# Shaping a nanobody to a DUF4406 domain

The surface this nanobody covers on its target, a DUF4406 domain-containing protein, is a run of short helices and connecting loops, with acidic side chains beside hydrophobic ones. All structures and binding effects described here come from computer models, and none is an experimental result.

Target sequence: MKLVYVAHPYGGDEKNAQAVKQIIEDLTEGSHPLLANHTIIAMHTPDGIPSIELLQAVYVSPIHQQGFMYEGTPYLAGLQKCLELLRRCDVLLLCGDWQNSKGCLAEFGFAMARKMPIVFENINNYYELI

Starting nanobody: QVQLVESGGGLVQAGGSLRLSCAASGYTSRIRVVGWFRQAPGKEREGVAAMVVKYDKTLYADSVKGRFTISRDKGKNTVYLQMDSLKPEDTATYYCAALVKSEYGRFHYHWGQGTQVTVSS

Numbering runs sequentially along each chain, without an antibody numbering scheme. Every substitution is in the nanobody, mostly in its binding loops, CDR1 to CDR3. Each design is built on and compared with the baseline, the best sequence so far.

## CDR3 and the acidic patch

Problem: Nanobody Leu99 touches target Leu55, and Tyr109 lies against target Met43 and Ile52. What follows from changing leucine 99 to proline and tyrosine 109 to serine?

Solution: Computed binding drops sharply, and the model finds no reliable placement. Both substitutions remove hydrophobic surface, and proline may also distort CDR3.

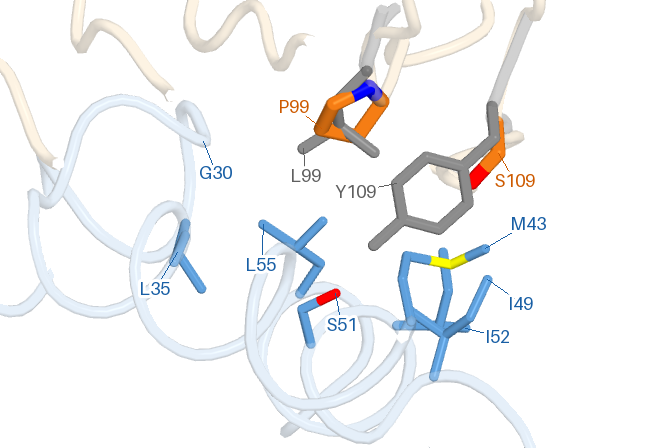
Leucine 99 to proline and tyrosine 109 to serine near target Met43, Ile52 and Leu55, with old side chains gray, new ones orange and target residues blue. In every panel, a dashed line is a polar contact in that particular model; the discussion ignores those that don't recur across predictions.

Problem: Nanobody Arg32 forms a salt bridge with target Glu29 and hydrogen-bonds to its backbone, while Tyr55 hydrogen-bonds to target Asp26. What about arginine 32 to serine with tyrosine 55 to serine?

Solution: The predicted loss is large. Neither serine keeps a stable contact, probably for lack of reach. The nanobody shifts, and its Lys54 loses a salt bridge to target Asp26.

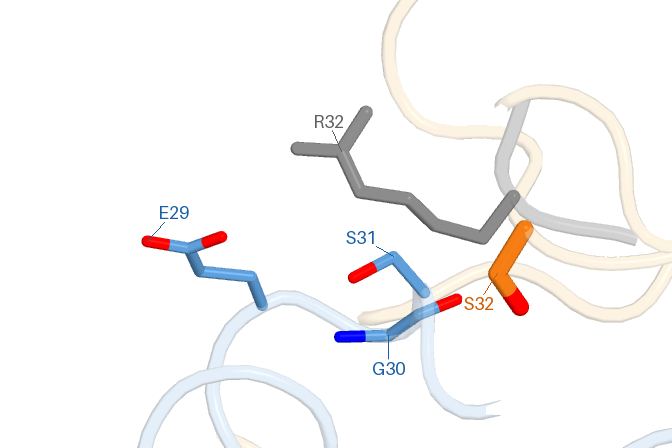
Arginine 32 to serine beside target Glu29, Gly30 and Ser31.

Problem: Nanobody Phe107 rests against target Glu29, Gly30, Ile52, Leu55 and Gln56. How does phenylalanine 107 to histidine fare alongside tyrosine 55 to histidine, at the Asp26 contact?

Solution: The pair is predicted to be strongly deleterious, and its placement is uncertain. Histidine keeps a ring, but a smaller, more polar one that may fill these sites poorly.

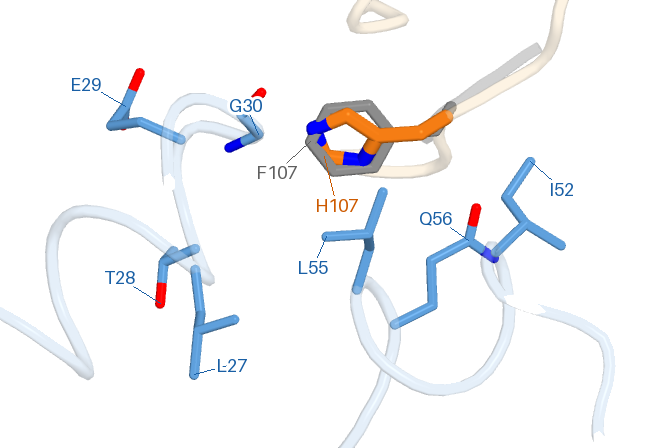
Phenylalanine 107 to histidine, overlaid on the baseline pose near target Glu29, Ile52 and Leu55.

Problem: Nanobody Arg32 and Phe107 both meet target Glu29 and Gly30. What happens with arginine 32 to tyrosine and phenylalanine 107 to valine?

Solution: This design falls far behind in the prediction, with no dependable docking. Tyrosine cannot form the salt bridge, and valine is probably too short to replace the ring.

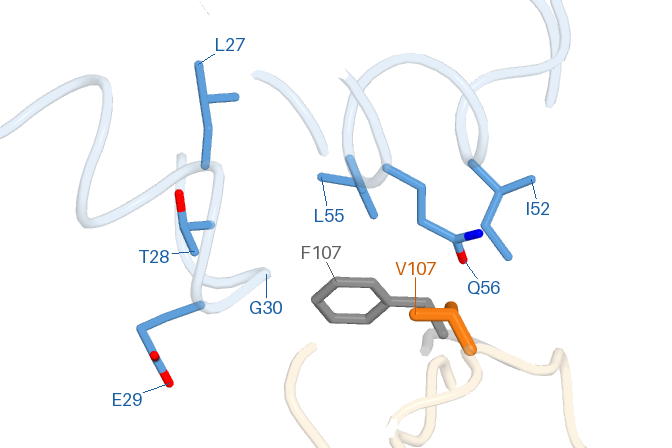
Phenylalanine 107 to valine, overlaid on the baseline pose near target Gly30, Ile52 and Leu55.

## The hydrophobic middle and CDR2

Problem: Nanobody Val33 touches target Ile40, and Tyr109 touches target Met43 and Ile52. What do valine 33 to isoleucine and tyrosine 109 to phenylalanine do?

Solution: Computed binding goes up, and this becomes the baseline. Ile33 reaches target Leu35 and Ala36, while Phe109 takes over Ile40, although Phe107 loses target Ile52. An added carbon and a deleted hydroxyl plausibly suit this nonpolar surface, but their effects are not separated here.

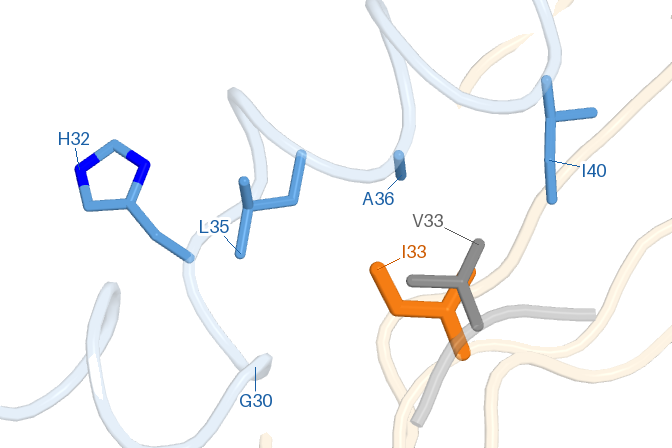
Valine 33 to isoleucine among target Leu35, Ala36 and Ile40.

Problem: Nanobody Val52 sits against target Ser31 and Pro33, while Ser102 has no lasting contact. Where do valine 52 to threonine and serine 102 to aspartate lead?

Solution: The design is predicted to bind worse. Thr52 keeps only Pro33, and Asp102 stays off the target. Trading a methyl for a hydroxyl may weaken packing, though the added charge could also matter.

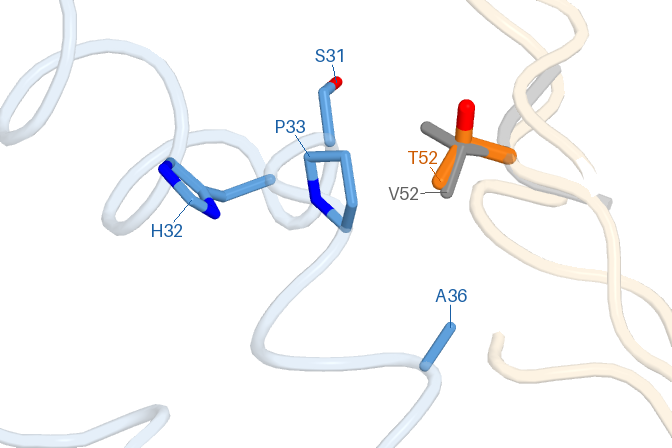
Valine 52 to threonine near target Ser31 and Pro33.

Problem: Nanobody Tyr55 now hydrogen-bonds to target Gln22 and Asp26, and Phe109 covers target Ile40. What comes of tyrosine 55 to leucine with phenylalanine 109 to glycine?

Solution: A large predicted loss follows, and no convincing complex forms in the model. Leucine cannot make those hydrogen bonds, and glycine leaves no side chain to cover Ile40; either could be responsible.

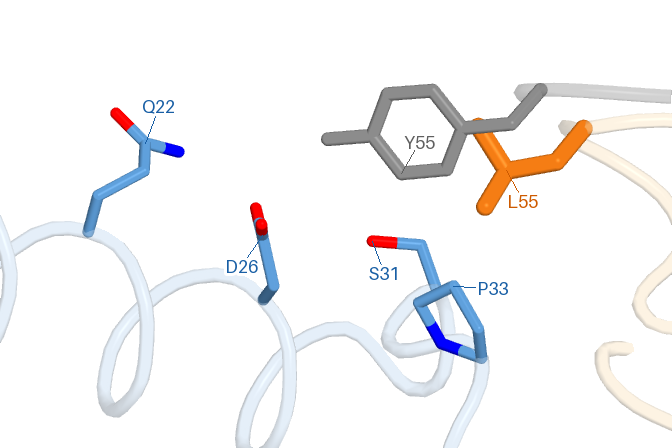
Tyrosine 55 to leucine near target Gln22 and Asp26.

Problem: Nanobody Lys57 touches target Pro33, and Tyr104 has no consistent partner. How do lysine 57 to tyrosine and tyrosine 104 to aspartate compare?

Solution: They come out ahead in the prediction, and both join the baseline. Tyr57 keeps Pro33 and adds Ile123 and Leu129 near the target's C terminus, while Tyr55 gains Leu129 and Ile130. Target Glu29 regains its salt bridge with Arg32 and loses one with Lys54. Asp104 makes no stable contact, so the wider aromatic packing is the likelier explanation.

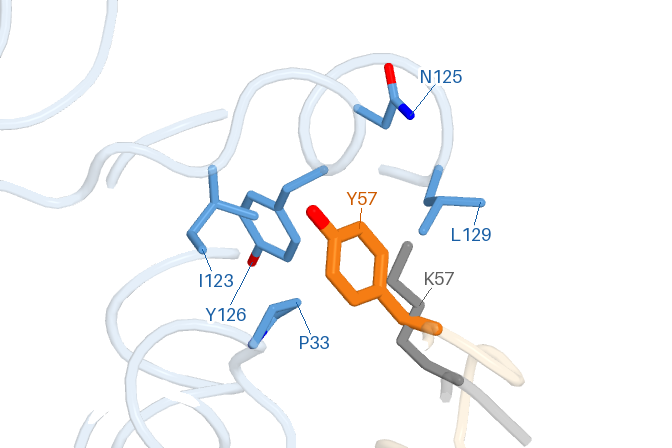
Lysine 57 to tyrosine beside target Pro33, Ile123 and Leu129.

Problem: Nanobody Tyr57 spans target Pro33, Ile123 and Leu129, and Phe109 meets target Thr39 and Ile40. What about tyrosine 57 to lysine with phenylalanine 109 to tyrosine?

Solution: Computed binding falls steeply. Lys57 holds only Pro33, Tyr55 loses its C-terminal contacts, and Tyr109 merely grazes target Thr39 and Ser51. Framework residue Phe37 also leaves target Ile40, so packing appears to suffer in both regions.

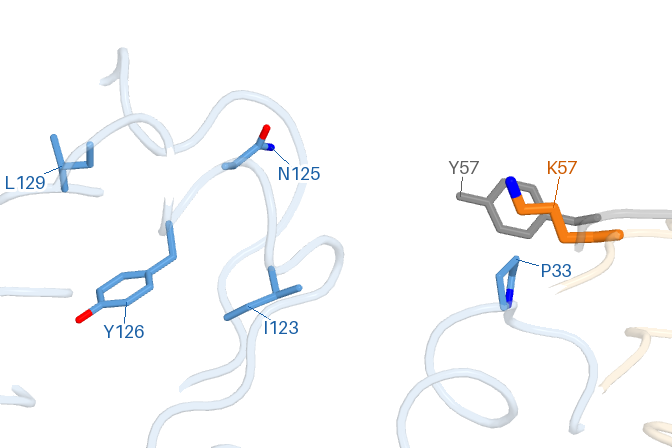
Tyrosine 57 to lysine near target Pro33, Ile123 and Leu129.

Problem: Nanobody Ile33 touches target Leu35 and Ala36. What if isoleucine 33 to valine accompanies tyrosine 57 to lysine, at the Pro33 and C-terminal contact?

Solution: The result is a large predicted loss. Val33 returns to target Ile40, and positions 55 and 57 again lose the C-terminal patch. That recurrence suggests Tyr57 helps seat its neighbor Tyr55.

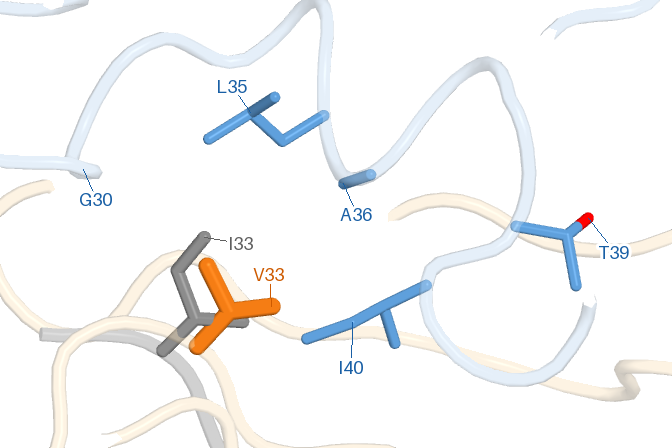
Isoleucine 33 to valine near target Leu35, Ala36 and Ile40.

## Around the target's Asp26 and Glu29

Problem: Nanobody Arg32 pairs with target Glu29, and Tyr55 links target Asp26 with Tyr126, Leu129 and Ile130. How do arginine 32 to glutamate and tyrosine 55 to asparagine fare?

Solution: The design is predicted to bind far worse and cannot be placed reliably. Glutamate probably repels Glu29, while asparagine can hydrogen-bond but lacks the ring's reach.

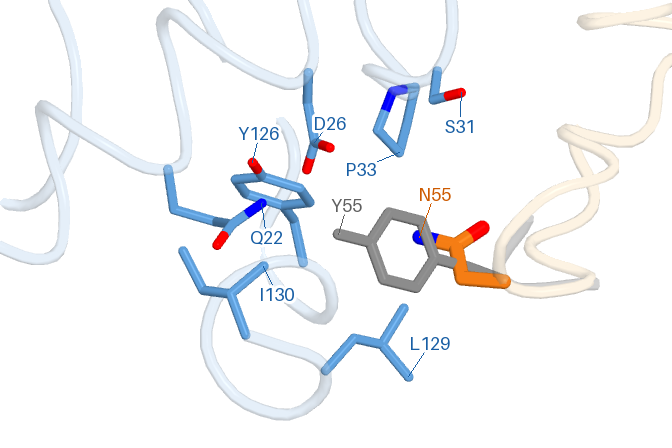
Tyrosine 55 to asparagine, overlaid on the baseline pose near target Asp26, Tyr126 and Leu129.

Problem: Nanobody Arg32 and Phe107 share target Glu29 and Gly30, with Phe107 also on Leu55. What follows arginine 32 to phenylalanine and phenylalanine 107 to tyrosine?

Solution: Computed binding goes down sharply, leaving the docking unresolved. Losing the charge opposite Glu29 is a likely cause, though the new hydroxyl may contribute.

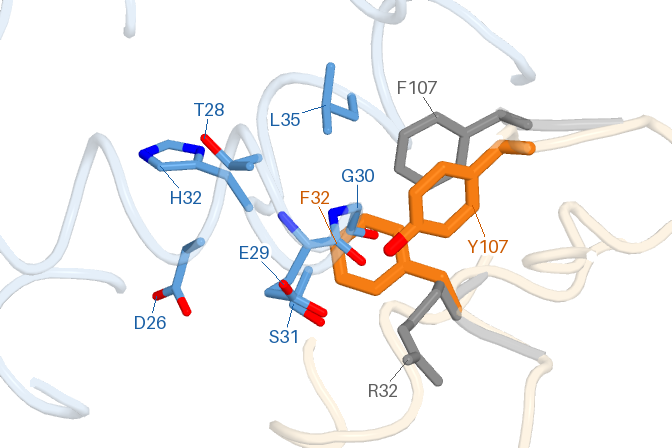
Arginine 32 to phenylalanine and phenylalanine 107 to tyrosine, overlaid on the baseline pose near target Glu29 and Gly30.

Problem: Nanobody Ala50 touches target Ile40 and Ile41, and Tyr55 hydrogen-bonds to target Asp26. What do alanine 50 to tyrosine and tyrosine 55 to arginine bring?

Solution: Together they are predicted to be highly deleterious, with no trustworthy placement. Arginine could in principle pair with Asp26, but it gives up the aromatic ring, and Tyr50 may crowd the isoleucines.

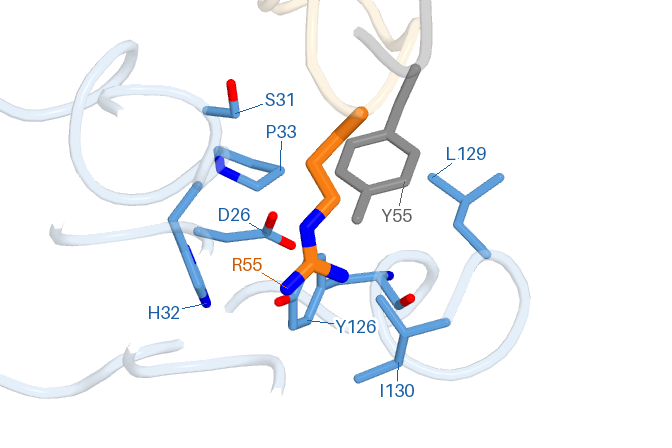
Tyrosine 55 to arginine, overlaid on the baseline pose near target Asp26, Leu129 and Ile130.

## From the target's Leu35 to its Leu55

Problem: Nanobody Ile33 lies on target Leu35 and Ala36, and Tyr57 on target Pro33, Ile123 and Leu129. What about isoleucine 33 to arginine with tyrosine 57 to lysine?

Solution: This pair lands far behind in the prediction, without a settled orientation. Both substitutions put charges against nonpolar surface, which is probably costly.

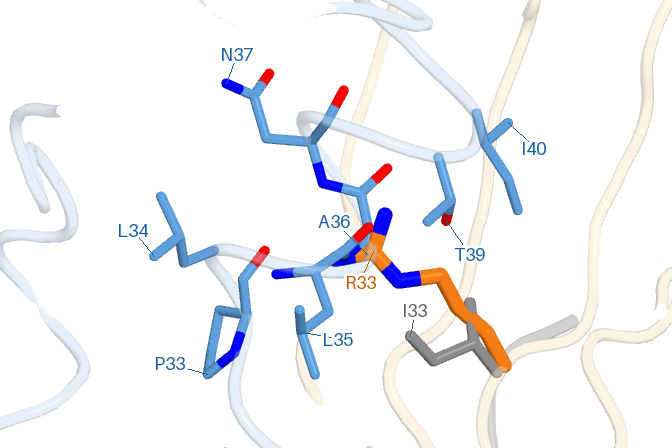
Isoleucine 33 to arginine, overlaid on the baseline pose near target Leu35, Ala36 and Ile40.

Problem: Nanobody Ile33 contacts target Leu35 and Ala36, and Phe107 contacts target Glu29, Gly30 and Leu55. How do isoleucine 33 to leucine and phenylalanine 107 to methionine compare?

Solution: The pair is predicted to be roughly neutral, and the baseline stays. Leu33 adds Ile40, while Met107 keeps Gly30 and Leu55. Hydrophobic side chains of similar size seem acceptable, although opposing effects could be cancelling.

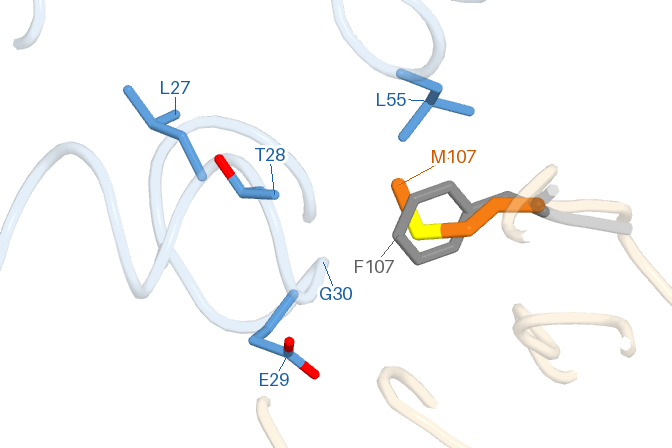
Phenylalanine 107 to methionine near target Gly30 and Leu55.

Problem: Nanobody Leu59 touches target Ala36 and Asn37. What happens when leucine 59 to alanine joins phenylalanine 107 to tyrosine, at the Gly30 and Leu55 contact?

Solution: Computed binding goes down. Ala59 keeps its partners, and Tyr107 hydrogen-bonds to target Thr28's backbone and to Gln56. However, the nanobody shifts, losing target Ala36 from Ile33, Ile40 from Phe37 and Pro33 from Val52. The new bonds apparently do not repay the disturbed packing.

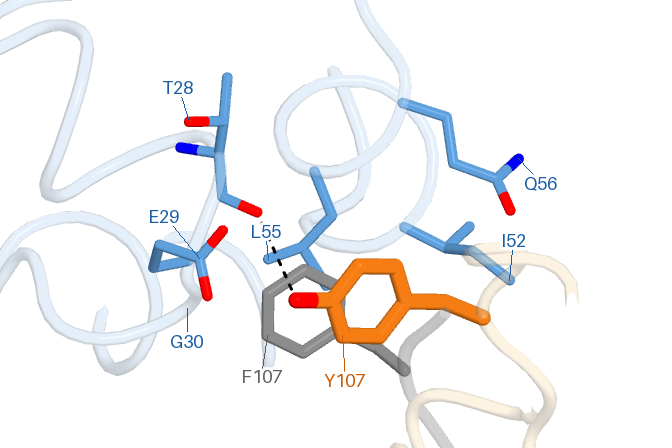
Phenylalanine 107 to tyrosine near target Thr28, Leu55 and Gln56.

Problem: Nanobody Gly35 only brushes target Ile40, while Ala50 sits against Ile40 and Ile41. Where do glycine 35 to aspartate and alanine 50 to glycine lead?

Solution: They bring a large predicted loss. Both new residues make only glancing contact, and the nanobody moves, breaking Arg32's salt bridge and pulling Phe37 off target Ile40 and Met43. An added charge and a missing methyl probably suit this hydrophobic spot poorly.

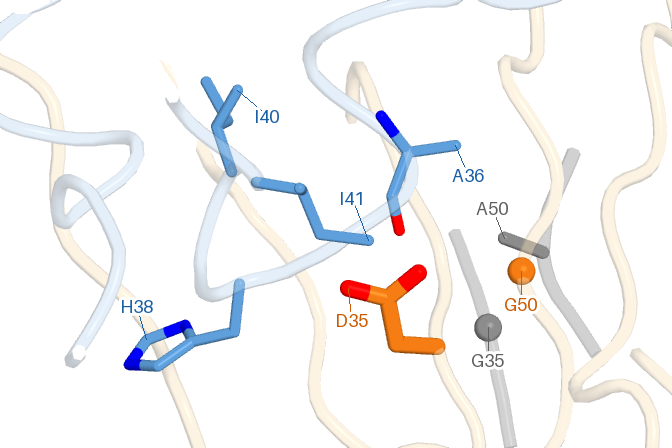
Glycine 35 to aspartate and alanine 50 to glycine near target Ala36, His38, Ile40 and Ile41.

Problem: Nanobody Lys54 forms a salt bridge with target Asp26, and Leu99 touches target Leu55. What about lysine 54 to serine with leucine 99 to valine?

Solution: The design is predicted to bind much worse, and its position is undetermined. Serine drops the charge and valine may fall short of Leu55; either could explain it.

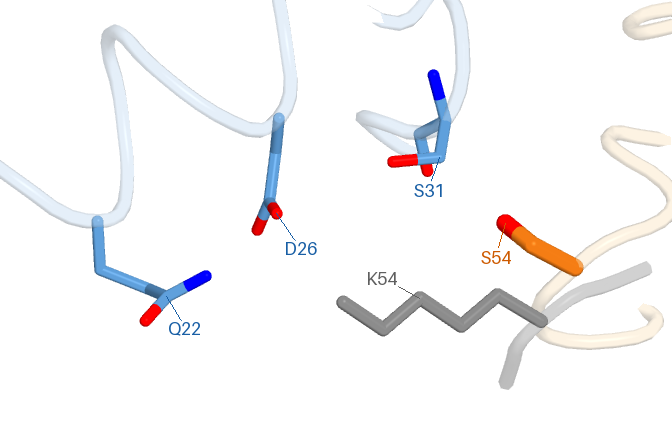
Lysine 54 to serine near target Gln22, Asp26 and Ser31.

## What this target wants from a binder

The best design carries valine 33 to isoleucine, lysine 57 to tyrosine, tyrosine 104 to aspartate and tyrosine 109 to phenylalanine. It is predicted to bind far better than the start, with a confidently modelled interface.

Final nanobody: QVQLVESGGGLVQAGGSLRLSCAASGYTSRIRIVGWFRQAPGKEREGVAAMVVKYDYTLYADSVKGRFTISRDKGKNTVYLQMDSLKPEDTATYYCAALVKSEDGRFHFHWGQGTQVTVSS

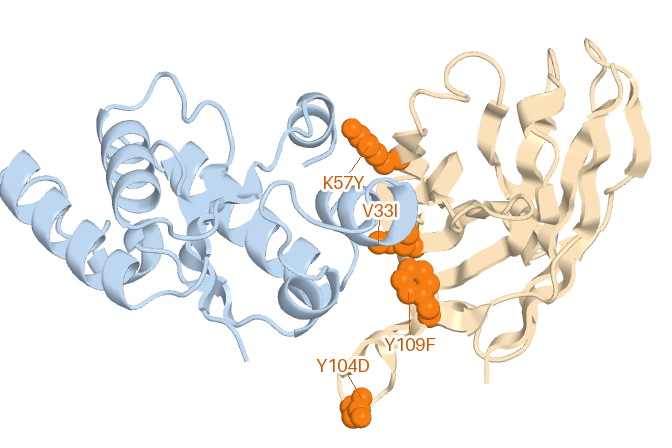
The final complex, with the target pale blue, the nanobody pale orange and side chains that differ from the start as orange spheres.

Substitutions came in pairs, so each position's role is an inference. The predictions favor positive charges facing the target's acids: Arg32 and the unvaried Lys101 at Glu29, and Lys54 at Asp26. They favor tyrosines at nanobody positions 55 and 57, the first hydrogen-bonding to Asp26 and both covering the hydrophobic C-terminal patch.

Elsewhere they favor close nonpolar fit: isoleucine or perhaps leucine at 33 against target Leu35 and Ala36; Phe37, Ala50 and Phe109 around target Ile40; Val52 on target Pro33; and Leu99 with phenylalanine or perhaps methionine at 107 on target Leu55. They argue against removing those positive charges or tyrosines, shrinking the packing residues, and placing polar groups on the hydrophobic middle, even when a new hydrogen bond appears elsewhere.